# Tuning a nanobody against the acid stress chaperone HdeB

Target, HdeB from Hyphomicrobiales: MTRRFTAVTTLLAPTLVAAALGFASPATAEKIDLSTTTCKQFLTSSKDDITITLAWLDAYYKDEDAPPVIDSDKLAANAVKLAEYCAANPTIGLITAADKLFD

Starting nanobody (VHH): QLQLVESGGGLVQAGGSMRLSCAASGTIKGYVIGWHRQAPGKQRELVAKIFSTVTDYDDSVKGRFTISRDNTKNTVYLQMNSLKVEDTAVYYCAAFHPADLSYDYWGQGTQVTVSS

Here is the predicted structure of the unmutated complex.
């Protein structure tokens, strides 16, 4: 005599609550071309975008054979250097600023 | 721990002016500071942002609102002119430091009500 646990299987999916996220933002990820980003645009972007950009720049200026290590103290110090340099030079390109500070 | 306290909200007639203050418990030097607002039933939106002398504004408030700071008083201001009914919201001050992007600080908010 086999017991079927039918109610369990069918009901567990209903709260695809994740699927009930209402608004789908445009599904396409927005490309960020840092070569056209100014220092002012960097400083006035969202905290999340600043965070992503700083993490990307940290990786971008590492040597090709650098070990895959994040030094949080160095990242924080470099974040401050870049933010302060960009505040003093708001119209220059972000990559120009990063090249000067980190290249 | 940076604590932020907003003040200066209240009731104002359309076309009027109001200044909000955001007092910090410590130095604001080196912080990115912004004013946000949330109208009933709406998402919270960034209104104005300042880092050092660099400022930016939402298009809906450009030319009417001015963000400024006084580092000696550890205070950020939002001067709001030519107020409209659609500016009615709870206004929040928020801050983060570039050295610590995993955390930001928020005030409790101050109500601004613009009557026609």

The site is mostly helical, drawing on target residues from K40 to L54 and from A76 to P90. The nanobody meets it with CDR2 (K49, F51, V54, D56) and CDR3 (F96, P98, L101, D104). Numbering runs sequentially along each chain, not by an antibody scheme, and residues belong to the binder unless marked as the target's.

All structures and binding changes here are computational predictions, not laboratory measurements. Each mutant is made from and compared with the parent, the best design so far.

## 1. A99I

Is A99I expected to keep, gain or lose binding?

Result: It is likely to lose a great deal. A99 only grazes target A76 and V80, and the mutant has no reliable pose. A branched side chain may crowd this helix.

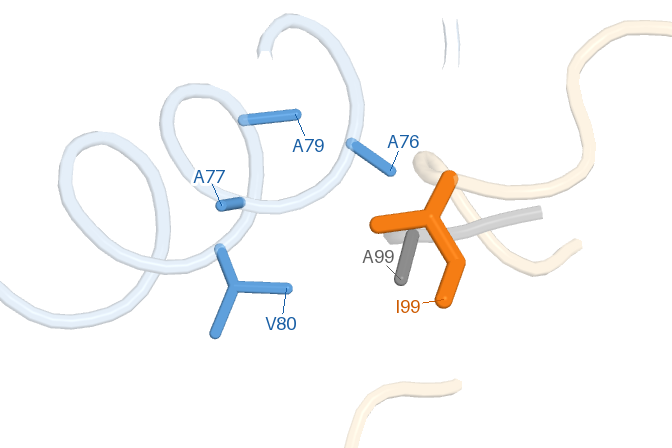
A99I with target A76, A79 and V80, the old side chain gray, the new one orange and the target's residues blue. Dashes in these pictures mark polar contacts in a single prediction; the text goes by what most predictions agree on, which may be fewer bonds.

## 2. L101D

How does L101D bind compared with the parent?

Result: It is predicted to bind far more weakly. L101 rests against target I50 and T51, and its backbone hydrogen-bonds to target K47. The mutant cannot be placed confidently, perhaps because burying a charge against this surface is costly.

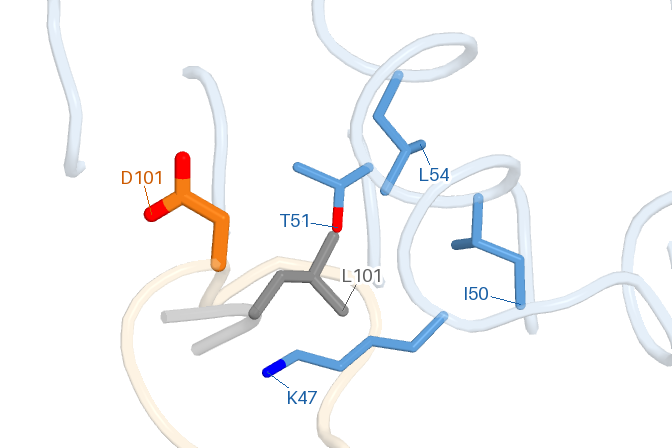
L101D with target K47, I50, T51 and L54.

## 3. V54T

What does V54T do to the interaction?

Result: It loosens the modelled interaction. V54 nestles against target K40, L43 and A87, while the mutant's pose is uncertain. Threonine has nearly valine's shape, which suggests that its hydroxyl is the problem.

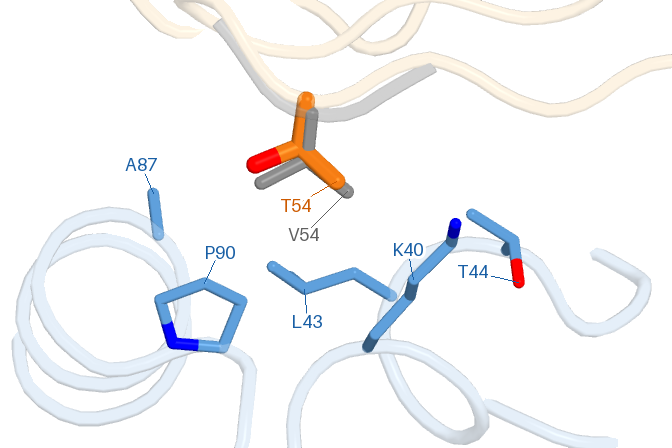
V54T laid onto the parent's pose, with target K40, L43 and A87.

## 4. A99Y

Is the binder improved by A99Y?

Result: It appears not; predicted binding worsens. Alanine's light touch on target A76 and V80 gives way to an unresolved pose. The rigid ring may be hard to accommodate beside the helix.

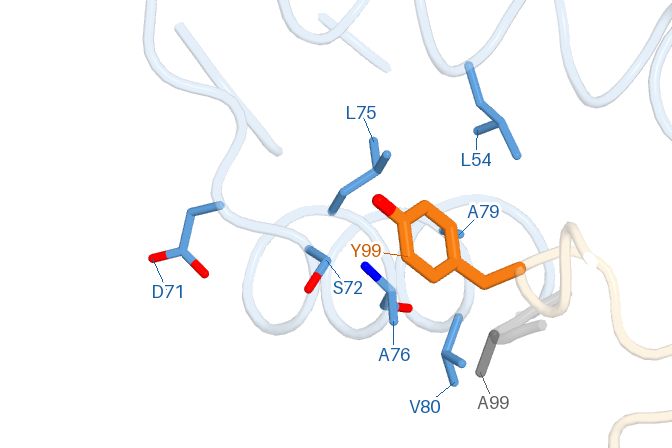
A99Y laid onto the parent's pose, with target residues including L75, A76, A79 and V80.

## 5. D56N

Does D56N make the binder stickier?

Result: No, it is expected to be less sticky. D56 lies against target T44, and no dependable pose emerges with asparagine. The side chains are similar in size, so charge may matter, though this contact does not explain why.

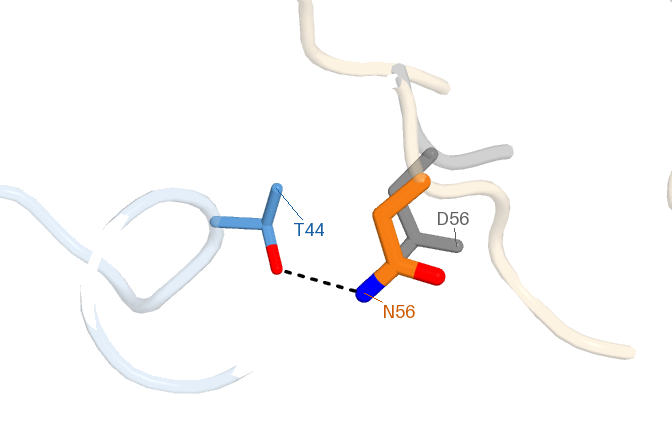
D56N with target T44.

## 6. V54E

Should V54E keep, gain or lose binding?

Result: It is predicted to lose binding. Valine's packing against target K40, L43 and A87 gives way to an uncertain pose. Glutamate could in principle pair with the lysine, but its charge probably suits the nonpolar neighbours poorly.

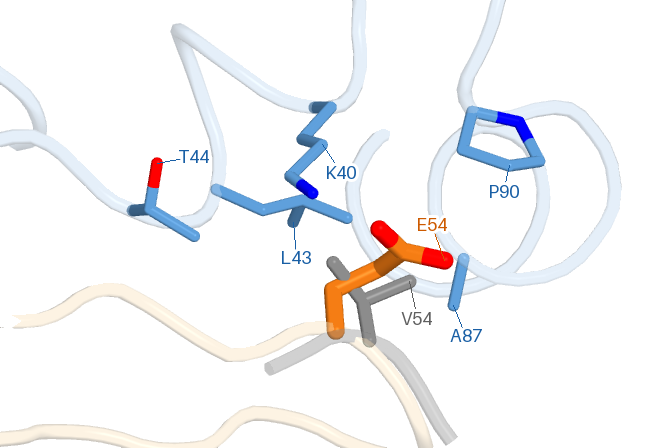
V54E with target K40, L43 and A87.

## 7. F96I

How does F96I compare with the parent?

Result: Its computed binding is much weaker. F96 presses against target K47 and I50, whereas the mutant has no trustworthy placement. Isoleucine is also hydrophobic, so the ring's shape or reach seems to matter.

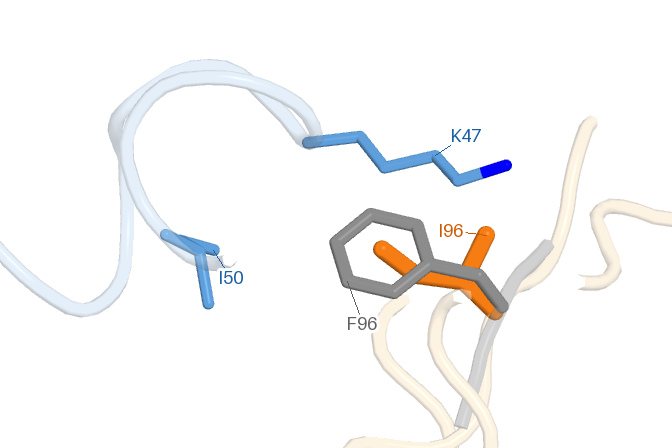
F96I with target K47 and I50.

## 8. A99K

What effect does A99K have on the interaction?

Result: Nothing notable; the predicted interaction holds, and the parent stays. Like alanine, lysine only brushes target A76 and V80. Its flexible chain may bend toward solvent in a way that isoleucine and tyrosine cannot.

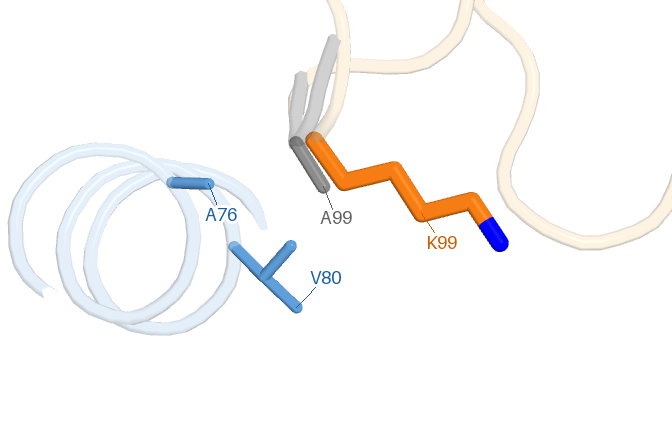
A99K with target A76 and V80.

## 9. V54Q

Does V54Q improve the binder?

Result: Apparently not; modelled binding worsens. Valine's contacts with target K40, L43 and A87 have no reliable counterpart in the mutant. Glutamine is neutral, so this patch seems to disfavor polar groups even without a charge.

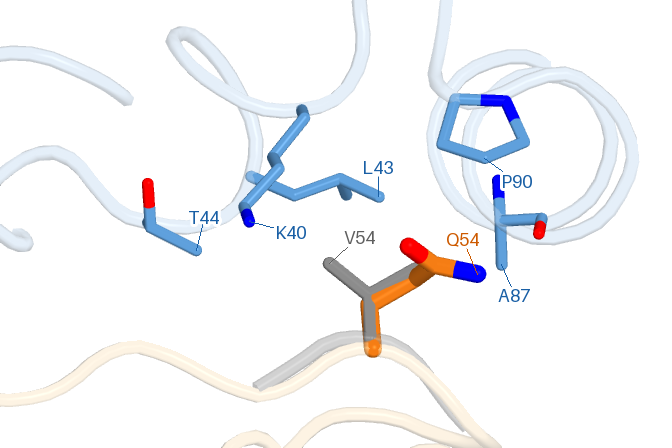
V54Q laid onto the parent's pose, with target K40, L43 and A87.

## 10. F51H

Is the binder stickier with F51H?

Result: No, it is predicted to be less sticky. F51 covers target L43, A83 and A87, while histidine leaves the pose in doubt. A smaller, more polar ring is probably a poorer match for this hydrophobic patch.

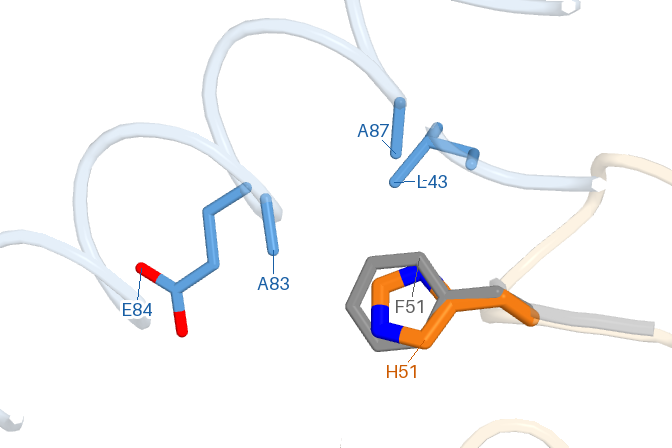
F51H laid onto the parent's pose, with target L43, A83, E84 and A87.

## 11. L101H

Is L101H expected to keep, gain or lose binding?

Result: It is likely to lose binding. Leucine contacts target K47, I50 and T51, but the mutant's placement is unsettled. Together with L101D, this suggests a preference for a nonpolar side chain.

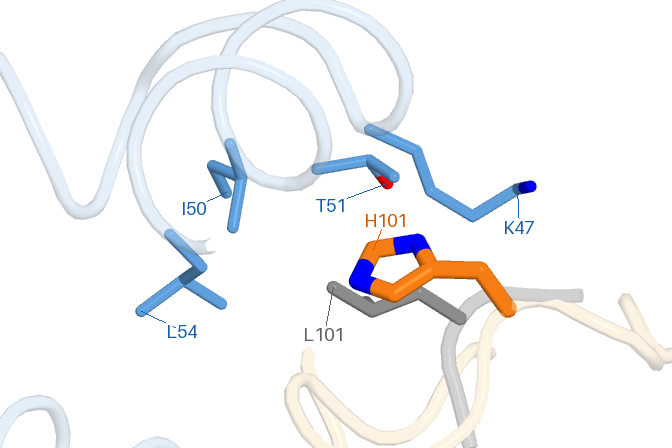
L101H laid onto the parent's pose, with target K47, I50, T51 and L54.

## 12. F96S

How does F96S bind relative to the parent?

Result: It is predicted to bind far more weakly. No convincing pose emerges, and serine is probably too small and polar to replace the ring's packing against target K47 and I50.

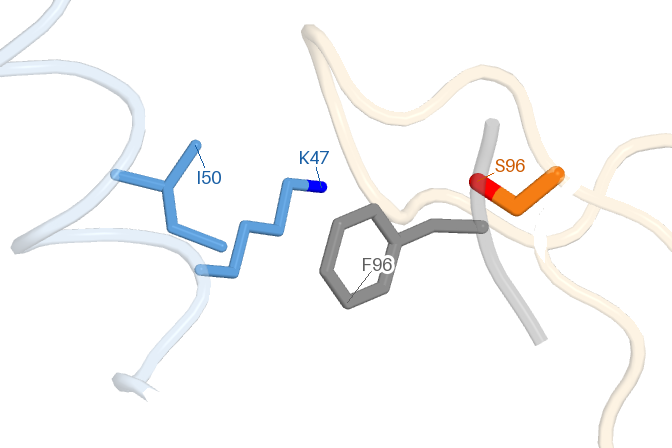
F96S with target K47 and I50.

## 13. F96Q

What does F96Q do to the interaction?

Result: It loosens the computed interaction. The pose becomes uncertain, plausibly because glutamine lacks the broad nonpolar face that phenylalanine offers target K47 and I50.

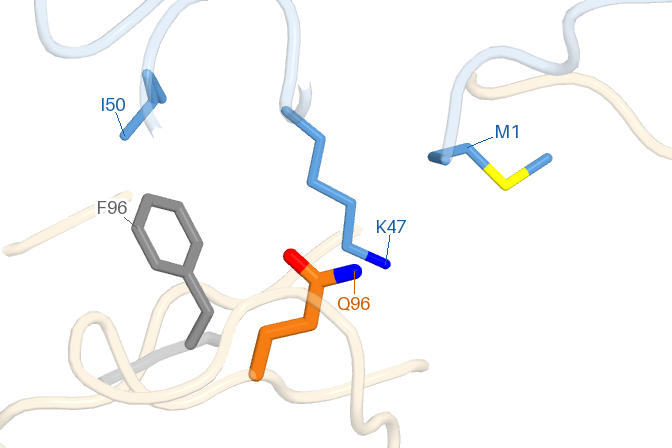
F96Q with target M1, K47 and I50.

## 14. P98V

Is the binder improved by P98V?

Result: It appears so, with a large predicted gain, and this mutant becomes the parent. Proline sits against target A79 and A83; valine sits against target V80 and A83. Elsewhere, A99 settles onto target A76, K49 gains a hydrogen bond to the backbone of target T44, and D104 forms a salt bridge with target K47. Removing proline's constraint may let CDR3 seat better while keeping a hydrophobic contact.

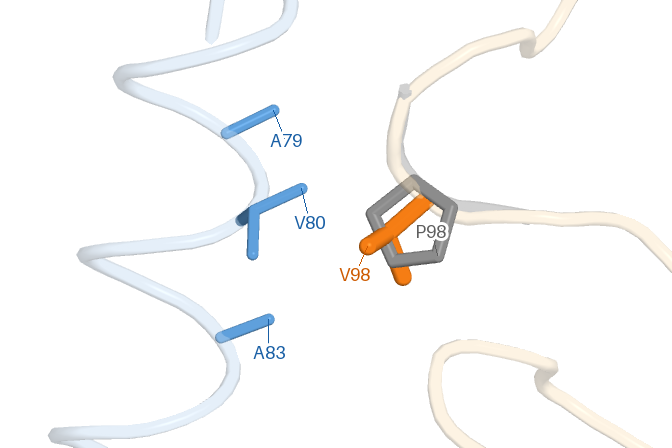
P98V with target A79, V80 and A83.

## 15. T55Y

Does T55Y make the binder stickier?

Result: No, it is modelled as about equally sticky and is not kept. Threonine and tyrosine both merely skim target K40 and T44, so this CDR2 side chain probably contributes little.

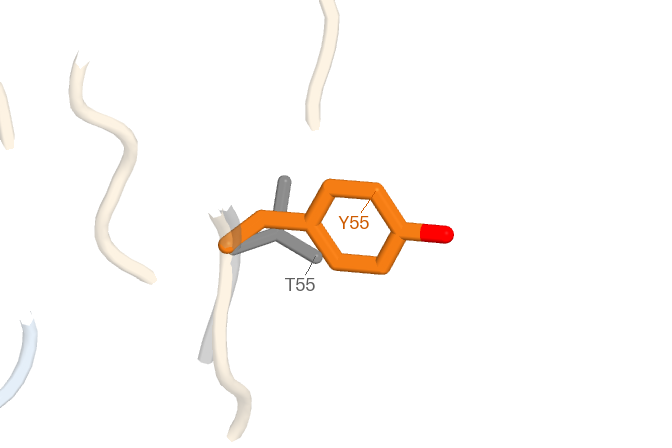
T55Y, with no target residue close enough to be drawn.

## 16. F51Y

Should F51Y keep, gain or lose binding?

Result: A large loss is predicted. Phenylalanine fits against target L43, A83 and A87, but the mutant cannot be positioned reliably. The added hydroxyl may crowd this patch or be buried without a hydrogen-bond partner.

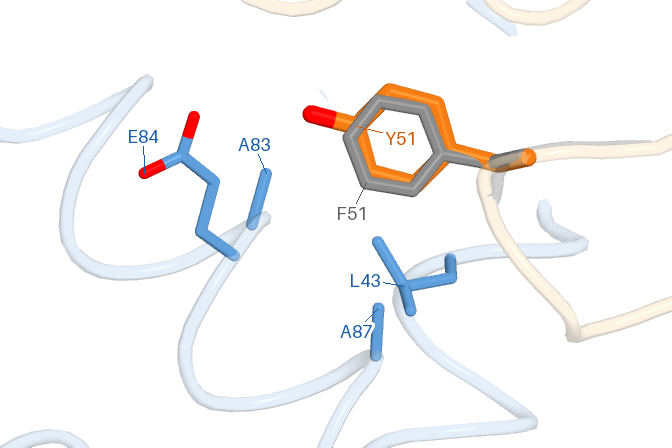
F51Y laid onto the parent's pose, with target L43, A83, E84 and A87.

## 17. S102P

How does S102P bind compared with the parent?

Result: It is predicted to bind more tightly and becomes the parent. S102 hardly reaches target K47, whereas the backbone of P102 accepts a hydrogen bond from it. That lysine loses its hydrogen bond to the L101 backbone and its salt bridge with D104, while V98 gains packing against target A79. Proline may stiffen CDR3 in a shape that outweighs these losses.

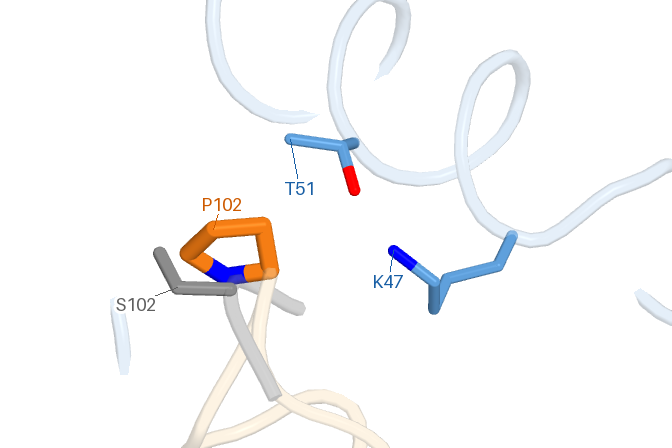
S102P with target K47 and T51, the old binder laid onto the new pose.

## 18. F96N

What effect does F96N have on the interaction?

Result: It loosens the predicted interaction and is not kept. Phenylalanine leans on target K47 and I50; asparagine only grazes the lysine. Packing is also lost between V54 and target K40, V98 and target A79, and L101 and target T51, although D104 regains its salt bridge with target K47. The ring seems to help seat the wider interface.

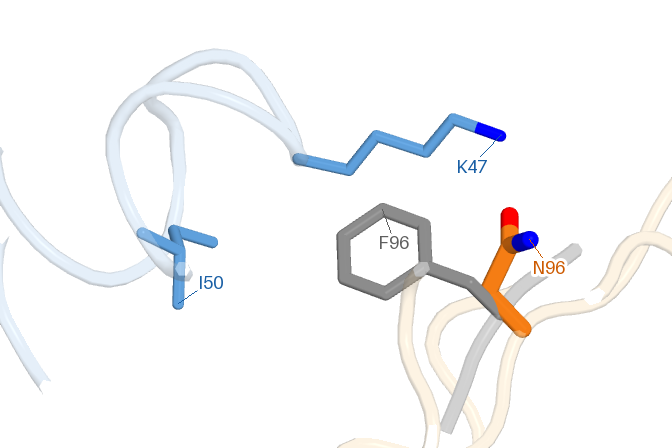
F96N with target K47 and I50.

## The best design

P98V/S102P ranks highest, with predicted binding far better than that of the starting nanobody.

Final sequence: QLQLVESGGGLVQAGGSMRLSCAASGTIKGYVIGWHRQAPGKQRELVAKIFSTVTDYDDSVKGRFTISRDNTKNTVYLQMNSLKVEDTAVYYCAAFHVADLPYDYWGQGTQVTVSS

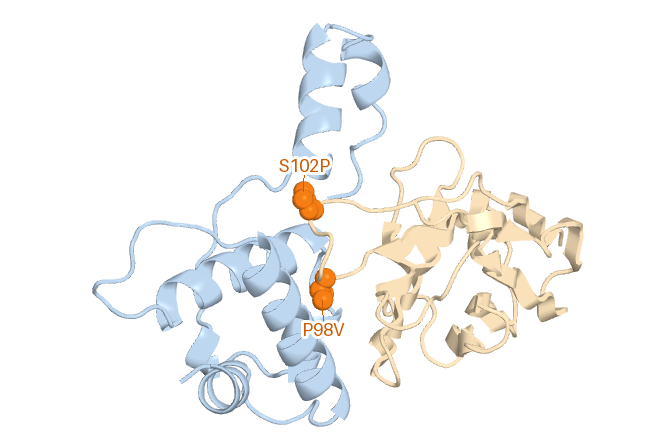
The whole final complex, target pale blue and binder pale orange, with the P98V/S102P side chains as orange spheres.

## What this target wants from a binder

In CDR2, the predictions favor close-fitting nonpolar side chains around target L43 and A87: phenylalanine at 51 and valine at 54. Beside them, K49 hydrogen-bonds to the backbone of target T44 and S45, and aspartate is preferred to asparagine at 56.

In CDR3, they favor phenylalanine at 96 and leucine at 101 against target K47 and I50, with valine at 98 against target A79, V80 and A83. Proline suits 102, where the backbone engages target K47. A salt bridge from D104 to that lysine appears dispensable.

The predictions argue against polar or charged replacements at 51, 54, 96 and 101, even a single hydroxyl at 51 or 54. They also disfavor isoleucine at 96, and isoleucine or tyrosine at 99. Lysine at 99 and tyrosine at 55 are tolerated but bring no expected gain.